User: The target is the bacterial putative septation protein SpoVG: MEVTEVKVFPVQEDRLKAYVTITFDHCFVVRDLKVISGNNGLFVAMPSKKRKDGTYRDMAHPLNNETRQMIESKVLEEYQKEIQKKL

The starting antibody Fv, with heavy (HC) and light (LC) chains each numbered sequentially, is: VH: EVQLVQSGAEVKKPGSSVKVSCKASGGTLKFFAVSWVRQAPGQGLEWMGAILTIFGTANYAQKFQGRVTITADESTSTAYMELSSLRSEDTAVYYCARGGYGGQGSTYWGQGTLVTVSS VL: NFMLTQPHSVSESPGKTVTISCTRSSGNIGDNNVQWYQQRPGSAPTTVIYENSKRPSGVPDRFSGSIDSSSNSASLTISGLKTEDEADYYCQSFDSSTKSRIFGGGTKLTVL

A model of the two together, with the target as the first chain:
């Protein structure tokens, strides 16, 4: 399973830096990932919904750390390219 | 595996400045916060400040505000900490530390750089 | 900035369990993640716990972390103590109001 496209939509907010859409194997899309500026650097939050009890549940997520890091690395690289276009 | 390699030990006179480097190999500093932490002889760890490399934005502990400058060079994967107006109480080992993916804090530590301030 | 208070030293025998406390002076311990670092003599620190209770790859599962809102504290627990666990241990958290990383004073663990 390979990430075959990353679309990054930057926003002008303090912590939320972008919305992201990814495509796997040219055939499966996941929307509403986010680039977040956290205390220890940038990371990628999975799409989630807020539940009635105030907690969040991921709607799509990797099942292992290797896949999570691969997705995060590809998204963050594309985010950097996108913000450099606007400089 | 990511490794952080720091510049060598330095001996400095009071009133001078020191600039310590922290080079990443096997990975990048680009998306991560890089912290600088010092440890005086026989003392605990003291946070000095951090930089988020991709934006070039640094935050400093209030104690060091005005004396410390933290920078990074993305092209060489190197972060720098410069401490000015050195005093004998600045004698310490200076560490760099990088965050990890998923927002993890201080996952990788440099080997430390001894800075000795004496007349 | 808030302070993180640790005991100055703790000791215990090989094979036993030790708990190192880290008490936050103001605000809530649960507001920001707590990390724990191990530092052996003459060495750089290494991370043994991040995000309150998670272990980095390569850290034995006999290391565990927790937080307790009622005592406003974090704890590092080391079971099955080995002589190689003899080190200084630091807790660390983040003060959102000053964007500063706060370290505890450190705890010297002796394994007798």
């Amino acid at each position: 399973m390979e990430v075959t496209e990353v679309k990054v939509f930057p926003v002008q907010e303090d912590r939320l830096k972008a919305y992201v859409t990814i495509t796997f194997d040219h055939c499966f899309v996941v929307r509403d990932l986010k680039v977040i500026s956290g205390n220890n650097g940038l990371f990628v939050a999975m799409p989630s919904k807020k539940r009635k009890d105030g907690t969040y549940r991921d709607m799509a997520h990797p099942l292992n750390n290797e896949t999570r890091q691969m997705i995060e690395s590809k998204v963050l690289e594309e985010y950097q390219k996108e913000i450099q276009k606007k400089l | 595996e990511v490794q952080l390699v720091q510049s060598g030990a330095e001996v400095k006179k009071p009133g001078s400045s020191v600039k310590v480097s922290c080079k990443a190999s096997g990975g990048t500093l680009k998306f991560f916060a890089v912290s600088w932490v010092r440890q005086a002889p026989g003392q605990g760890l003291e946070w000095m400040g951090a930089i988020l490399t991709i934006f070039g934005t640094a935050n400093y502990a209030q104690k060091f505000q005005g004396r410390v400058t933290i920078t990074a060079d993305e092209s060489t994967s190197t972060a720098y900490m410069e401490l000015s107006s050195l005093r004998s109480e600045d004698t310490a080992v200076y560490y760099c530390a990088r965050g990890g993916y998923g927002g993890q804090g201080s996952t990788y530590w440099g080997q430390g750089t001894l800075v000795t301030v004496s007349s | 900035n808030f302070m993180l208070t640790q005991p100055h030293s703790v000791s215990e025998s090989p094979g036993k369990t030790v708990t190192i406390s880290c008490t936050r002076s103001s605000g809530n311990i649960g507001d920001n993640n707590v990390q724990w670092y191990q530092q052996r003599p003459g060495s750089a620190p290494t991370t043994v716990i991040y995000e309150n209770s998670k272990r980095p790859s390569g850290v034995p599962d006999r290391f565990s972390g927790s937080i307790d809102s009622s005592s406003n504290s974090a704890s590092l627990t080391i079971s099955g103590l080995k002589t190689e666990d003899e080190a200084d241990y630091y807790c660390q958290s983040f003060d959102s109001s000053t964007k500063s990383r706060i370290f505890g004073g450190g705890t010297k663990l002796t394994v007798l």

Advisor: All structures and binding effects here are model predictions, not measurements.

User: Rate HC Y101S/G103I with LC R101N for binding.

Advisor: Harmful, the model predicts. HC Tyr101 rests against target Gln69, Glu72 and Ser73, whereas serine hydrogen-bonds to the Gly41 and Leu42 backbone. HC Ile103 reaches target Asn65, Arg68 and Gln69, but LC Asn101 loses arginine's hydrogen bonds to target Asn39 and Asn40. No single substitution can be blamed.

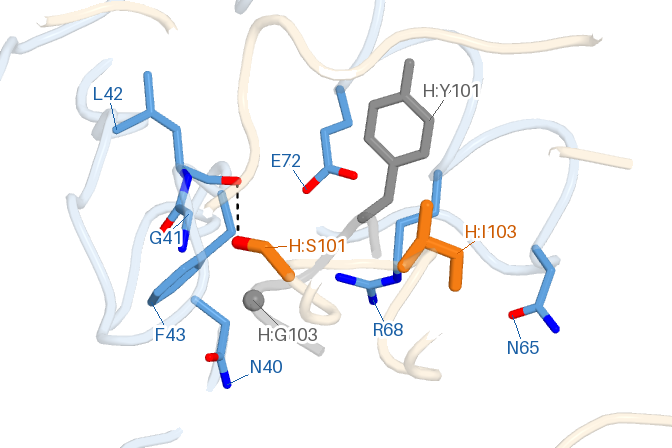
HC Y101S/G103I near target Gly41, Leu42 and Arg68, with old side chains gray, new ones orange and target residues blue. These views use one predicted model apiece and draw its polar contacts as dashes; the text counts only contacts that most of the models share.

User: Up, down or flat: binding after HC F32W/I54L/F55P?

Advisor: Down, in the prediction. HC Pro55 gives up phenylalanine's contacts with target Lys17, Leu42 and Tyr79, while HC Leu54 keeps target Leu42 but trades Tyr79 and Gln80 for Ile83. HC residue 32 stays peripheral. Poorer coverage of this largely hydrophobic patch is a plausible cause.

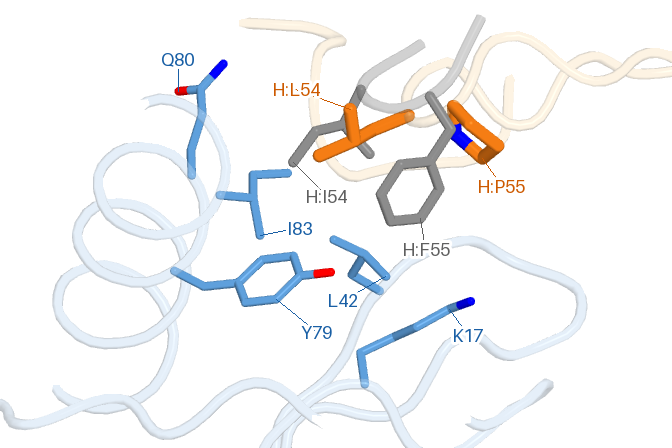
HC I54L/F55P beside target Lys17, Leu42, Tyr79 and Ile83.

User: What verdict would you give LC N32T?

Advisor: Neutral; predicted binding is about flat. LC Asn32 only grazes target Asn39, and threonine makes no lasting contact, so little seems at stake. The parent sequence stays unchanged.

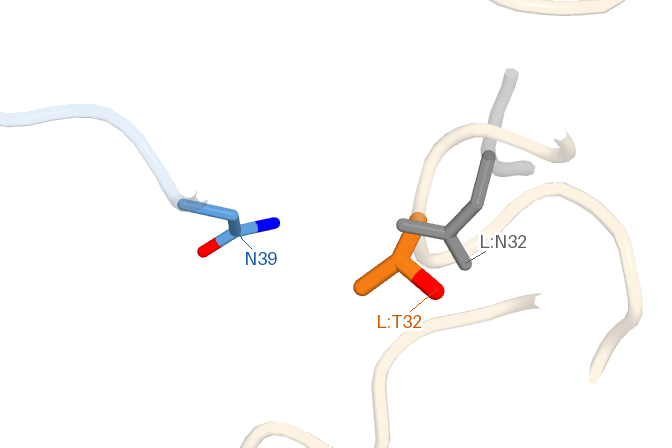
LC N32T near target Asn39.

User: Is HC F31P/I54L/F55A a gain-of-binding mutant?

Advisor: No, predicted binding falls sharply. HC Phe31 lies against target Leu42, Leu76 and Glu77 and shares a backbone hydrogen bond with Leu42. The mutant cannot be placed reliably, but it removes two aromatic rings from around target Leu42, and proline may also distort the backbone pairing.

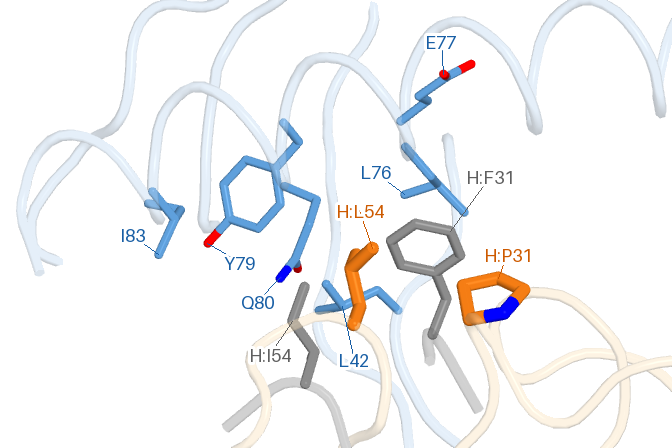
HC F31P/I54L near target Leu42, Leu76 and Tyr79.

User: How would you rate HC F31M/Y101L/Q104S?

Advisor: Very harmful, by prediction, leaving no dependable bound structure. HC Gln104 only brushes target Asn40, so the likelier costs are the rings of HC Phe31 and Tyr101, which both lean on a target helix. Methionine and leucine are hydrophobic but lack those broad, flat faces.

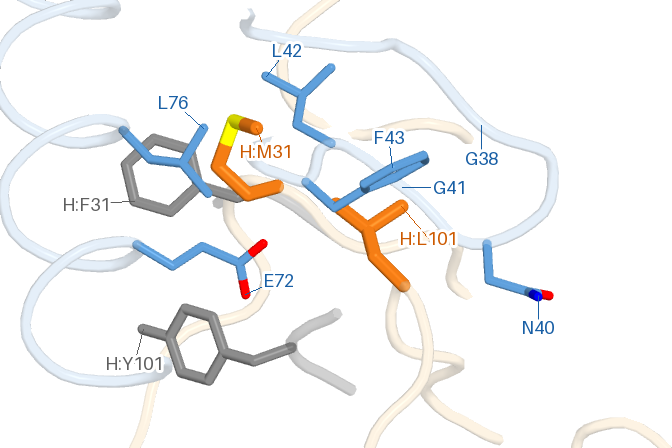
HC F31M/Y101L overlaid on the parent pose near target Leu42, Glu72 and Leu76.

User: Does binding go up, down or stay flat with HC I54N?

Advisor: It is expected to go down. HC Ile54 contacts target Leu42, Tyr79 and Gln80; asparagine keeps only Leu42, and neighbouring HC Phe55 loses target Tyr79 too. This lone substitution suggests that a polar amide suits the patch less than a branched hydrocarbon does.

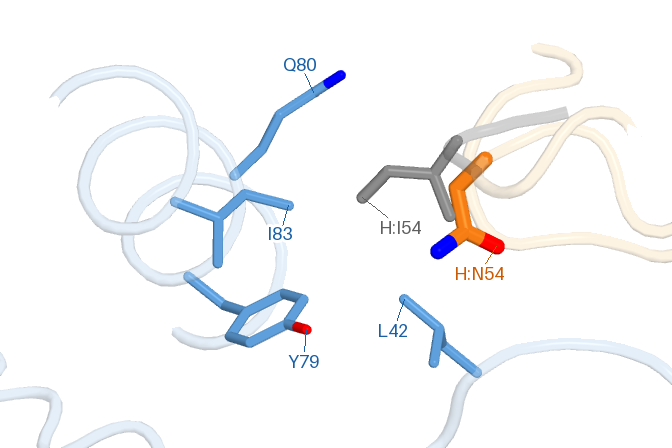
HC I54N beside target Leu42, Tyr79 and Gln80.

User: What is your verdict on HC K30R/F31M/A33Q?

Advisor: Strongly unfavourable; computed binding drops a long way. In the parent sequence, HC Lys30 forms a salt bridge with target Glu77, while HC Phe31 and Ala33 pair with the target backbone at Leu42 and Asn40. Arginine preserves the charge, so the missing ring or glutamine's bulk may matter more, though the mutant's placement is too uncertain to tell.

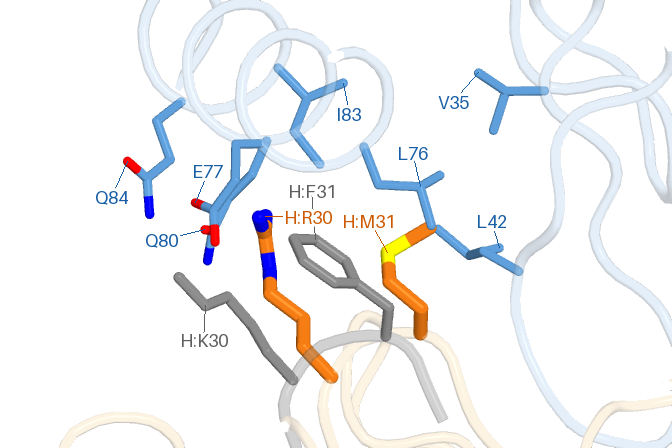
HC K30R/F31M overlaid on the parent pose near target Leu42, Glu77 and Gln80.

User: Should HC F31L/G99Y with LC R101T count as gaining binding?

Advisor: No, the model predicts a large loss and offers no trustworthy pose. The HC Phe31 ring goes, as does the LC arginine that hydrogen-bonds to target Asn39 and Asn40, and HC Tyr99 may crowd that loop. Replacing HC Phe31 repeatedly accompanies large losses, though always alongside other substitutions.

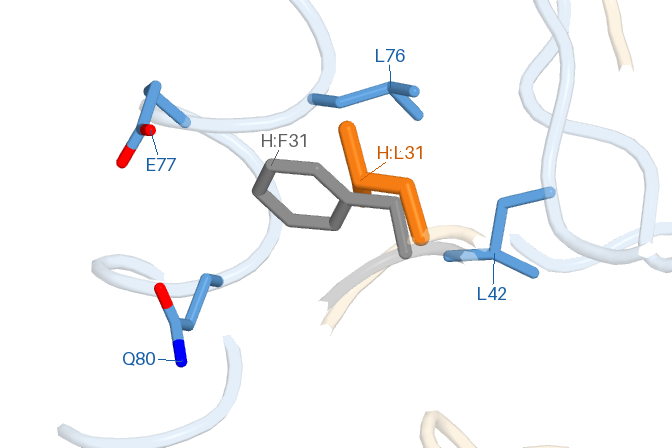
HC F31L overlaid on the parent pose near target Leu42, Leu76 and Glu77.

User: Rate HC F32N/F55E/G105T.

Advisor: Very harmful, most likely, with no reliable modelled complex. HC Phe32 and Gly105 hardly touch the target, whereas HC Phe55 covers target Lys17, Leu42 and Tyr79. Glutamate could in principle pair with that lysine, but burying its charge may be costly. The other substitutions could alter loop shape.

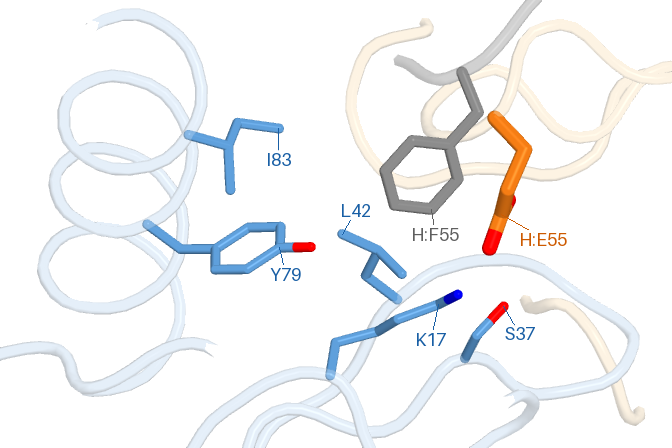
HC F55E overlaid on the parent pose near target Lys17, Leu42 and Tyr79.

User: Up, down or flat after HC I54R?

Advisor: Down, as modelled. Isoleucine's fit against target Leu42, Tyr79 and Gln80 gives way to an uncertain pose. With both asparagine and arginine faring worse, HC position 54 appears to prefer a nonpolar side chain.

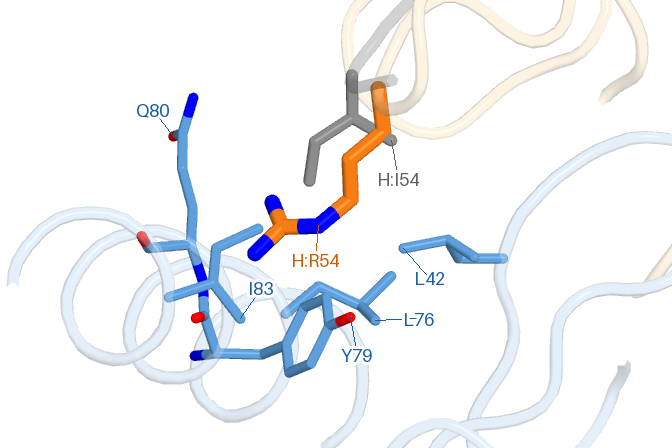
HC I54R overlaid on the parent pose near target Leu42, Tyr79 and Gln80.

User: What verdict does HC A33L/G102N with LC F94S get?

Advisor: Unfavourable; predicted binding declines. HC Leu33 keeps alanine's contacts with target Asn40, and HC Asn102 adds one with target Phe43. However, LC Ser94 loses the ring's contact with target Asn39, and HC Gly103 loses its backbone hydrogen bond to target Asn40. A looser hold on this loop may outweigh the addition.

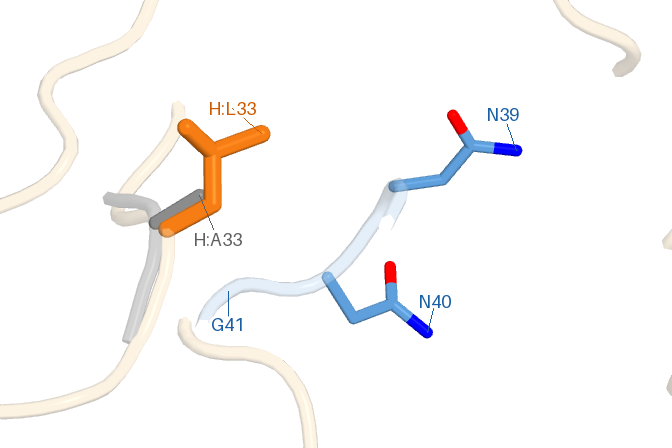
HC A33L beside target Asn39, Asn40 and Gly41.

User: Is HC A33T a gain-of-binding mutant?

Advisor: Yes, it is predicted to gain binding and becomes the parent sequence. Threonine retains alanine's contacts with target Asn40 and adds hydrogen bonds to the Asn39 and Gly41 backbone. A small hydroxyl-bearing side chain seems well matched to this loop's exposed peptide groups, even though LC Arg101 loses its bond to target Asn40.

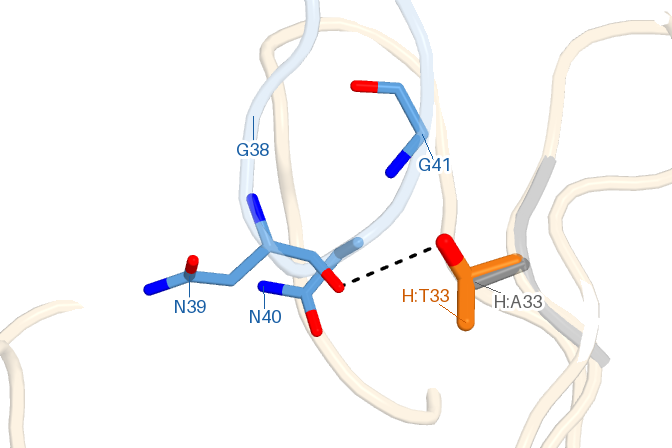
HC A33T beside target Asn39, Asn40 and Gly41.

User: How do you rate HC S106P?

Advisor: Harmful, according to the model. Neither residue holds a steady target contact. HC Tyr101 loses touch with target Ser73, but the contacts do not clearly explain the decline.

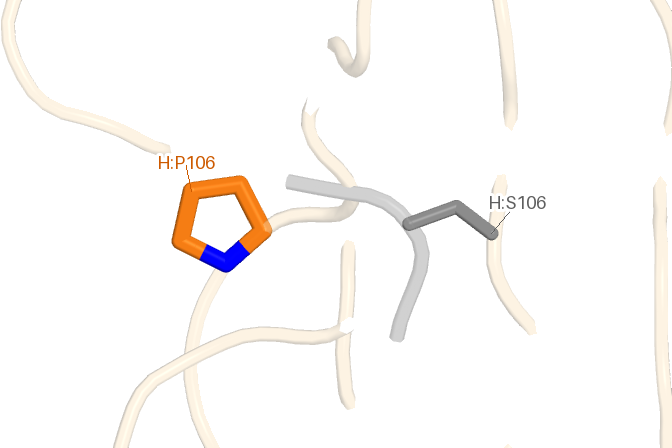
HC S106P, with no target residue close enough to draw.

User: Up, down or flat for HC T53P/S106P with LC F94H?

Advisor: Up, by prediction, making this the parent sequence. LC His94 keeps phenylalanine's contact with target Asn39 and adds a hydrogen bond, while LC Arg101 regains its bond to target Asn40. HC Pro106 just skims target Asn40, and HC residue 53 has no steady contact before or after. The prolines may shape their loops, but HC S106P is unfavourable alone, and the credit cannot be assigned.

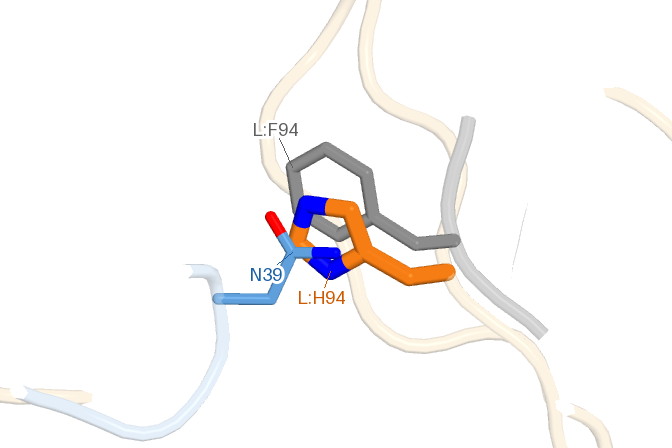
LC F94H beside target Asn39.

User: Your verdict on HC G103Y with LC H94F/R101S?

Advisor: Favourable; predicted binding rises, and all three substitutions carry forward. The pose shifts. HC Gly103 bonds to target Asn40, whereas tyrosine lies against target Asn65 and Arg68 and makes a backbone hydrogen bond to Gln69. HC Tyr101 leaves target Gln69 and Glu72, gaining Gly38 and a bond to the Asn39 backbone.

Restored LC Phe94 touches target Asn39 without histidine's hydrogen bond, and LC Ser101 loses arginine's bonds to that loop. The rearranged heavy-chain contacts may more than compensate, though no substitution is isolated.

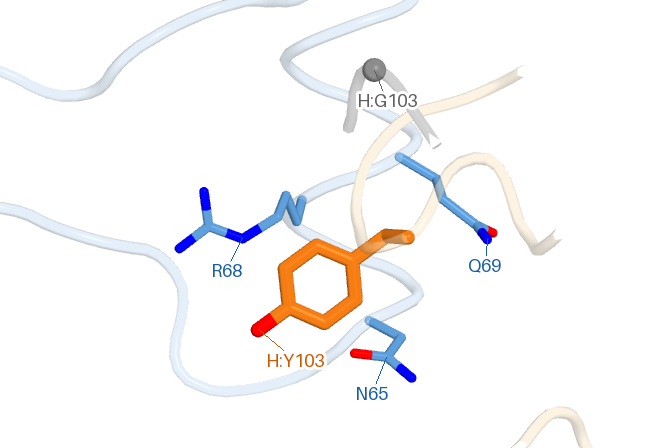
HC G103Y beside target Asn65, Arg68 and Gln69.

User: Should HC L52H/Y101L/Y103Q be considered a gain-of-binding mutant?

Advisor: No, predicted binding is far weaker, so the parent sequence stands. The mutant replaces HC Leu52, which touches target Gly41, and both tyrosines, which engage the target's Gly38–Phe43 stretch and Asn65–Gln69 helix segment. Lost aromatic surface and hydrogen bonding could explain this, but the new contacts cannot be modelled with confidence.

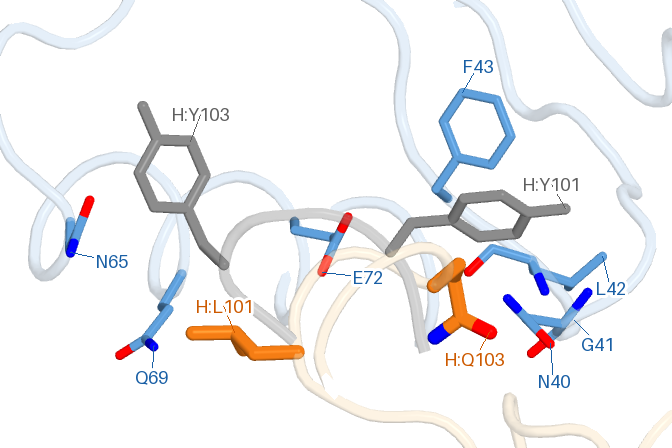
HC Y101L/Y103Q overlaid on the parent pose near target Asn40, Phe43 and Asn65.

User: Which design ranks best overall?

Advisor: The one carrying HC A33T/T53P/G103Y/S106P and LC R101S, which ranks far above the start and has a confidently predicted interface: VH: EVQLVQSGAEVKKPGSSVKVSCKASGGTLKFFTVSWVRQAPGQGLEWMGAILPIFGTANYAQKFQGRVTITADESTSTAYMELSSLRSEDTAVYYCARGGYGYQGPTYWGQGTLVTVSS VL: NFMLTQPHSVSESPGKTVTISCTRSSGNIGDNNVQWYQQRPGSAPTTVIYENSKRPSGVPDRFSGSIDSSSNSASLTISGLKTEDEADYYCQSFDSSTKSSIFGGGTKLTVL

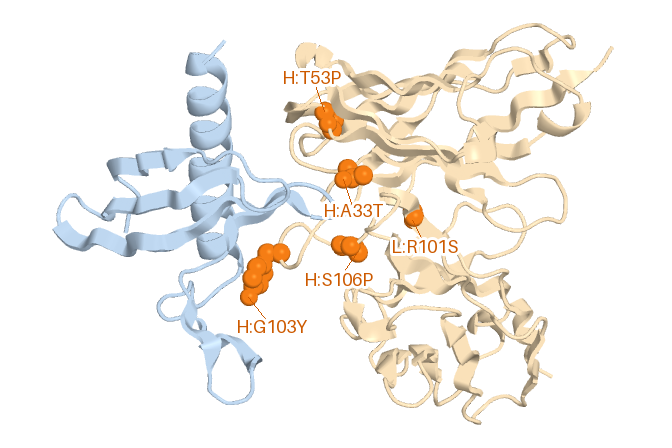
The whole final complex, with the target pale blue, the binder pale orange and side chains that differ from the start as orange spheres.

User: What does this target want from a binder?

Advisor: The predictions favour hydrophobic cover over target Leu42, Leu76, Tyr79 and Ile83, supplied by aromatic HC Phe31 and Phe55 and branched HC Ile54. Beside them, positively charged HC Lys30 pairs with target Glu77.

At the target's Asn39–Gly41 loop, they favour hydrogen bonds to the backbone from small, polar HC Thr33 and aromatic HC Tyr101, with a ring at LC position 94 against target Asn39. The best design also lays HC Tyr103 against target Asn65 and Arg68, bonds HC Gln104 to target Leu42 and Glu72, and pairs LC Lys99 with target Asp14.

They disfavour polar or charged residues at HC position 54, and HC S106P without accompanying changes. Removing the rings at HC positions 31, 55, 101 and 103 or putting a bulky residue at HC position 33 also looks risky, though that evidence comes only from combined substitutions.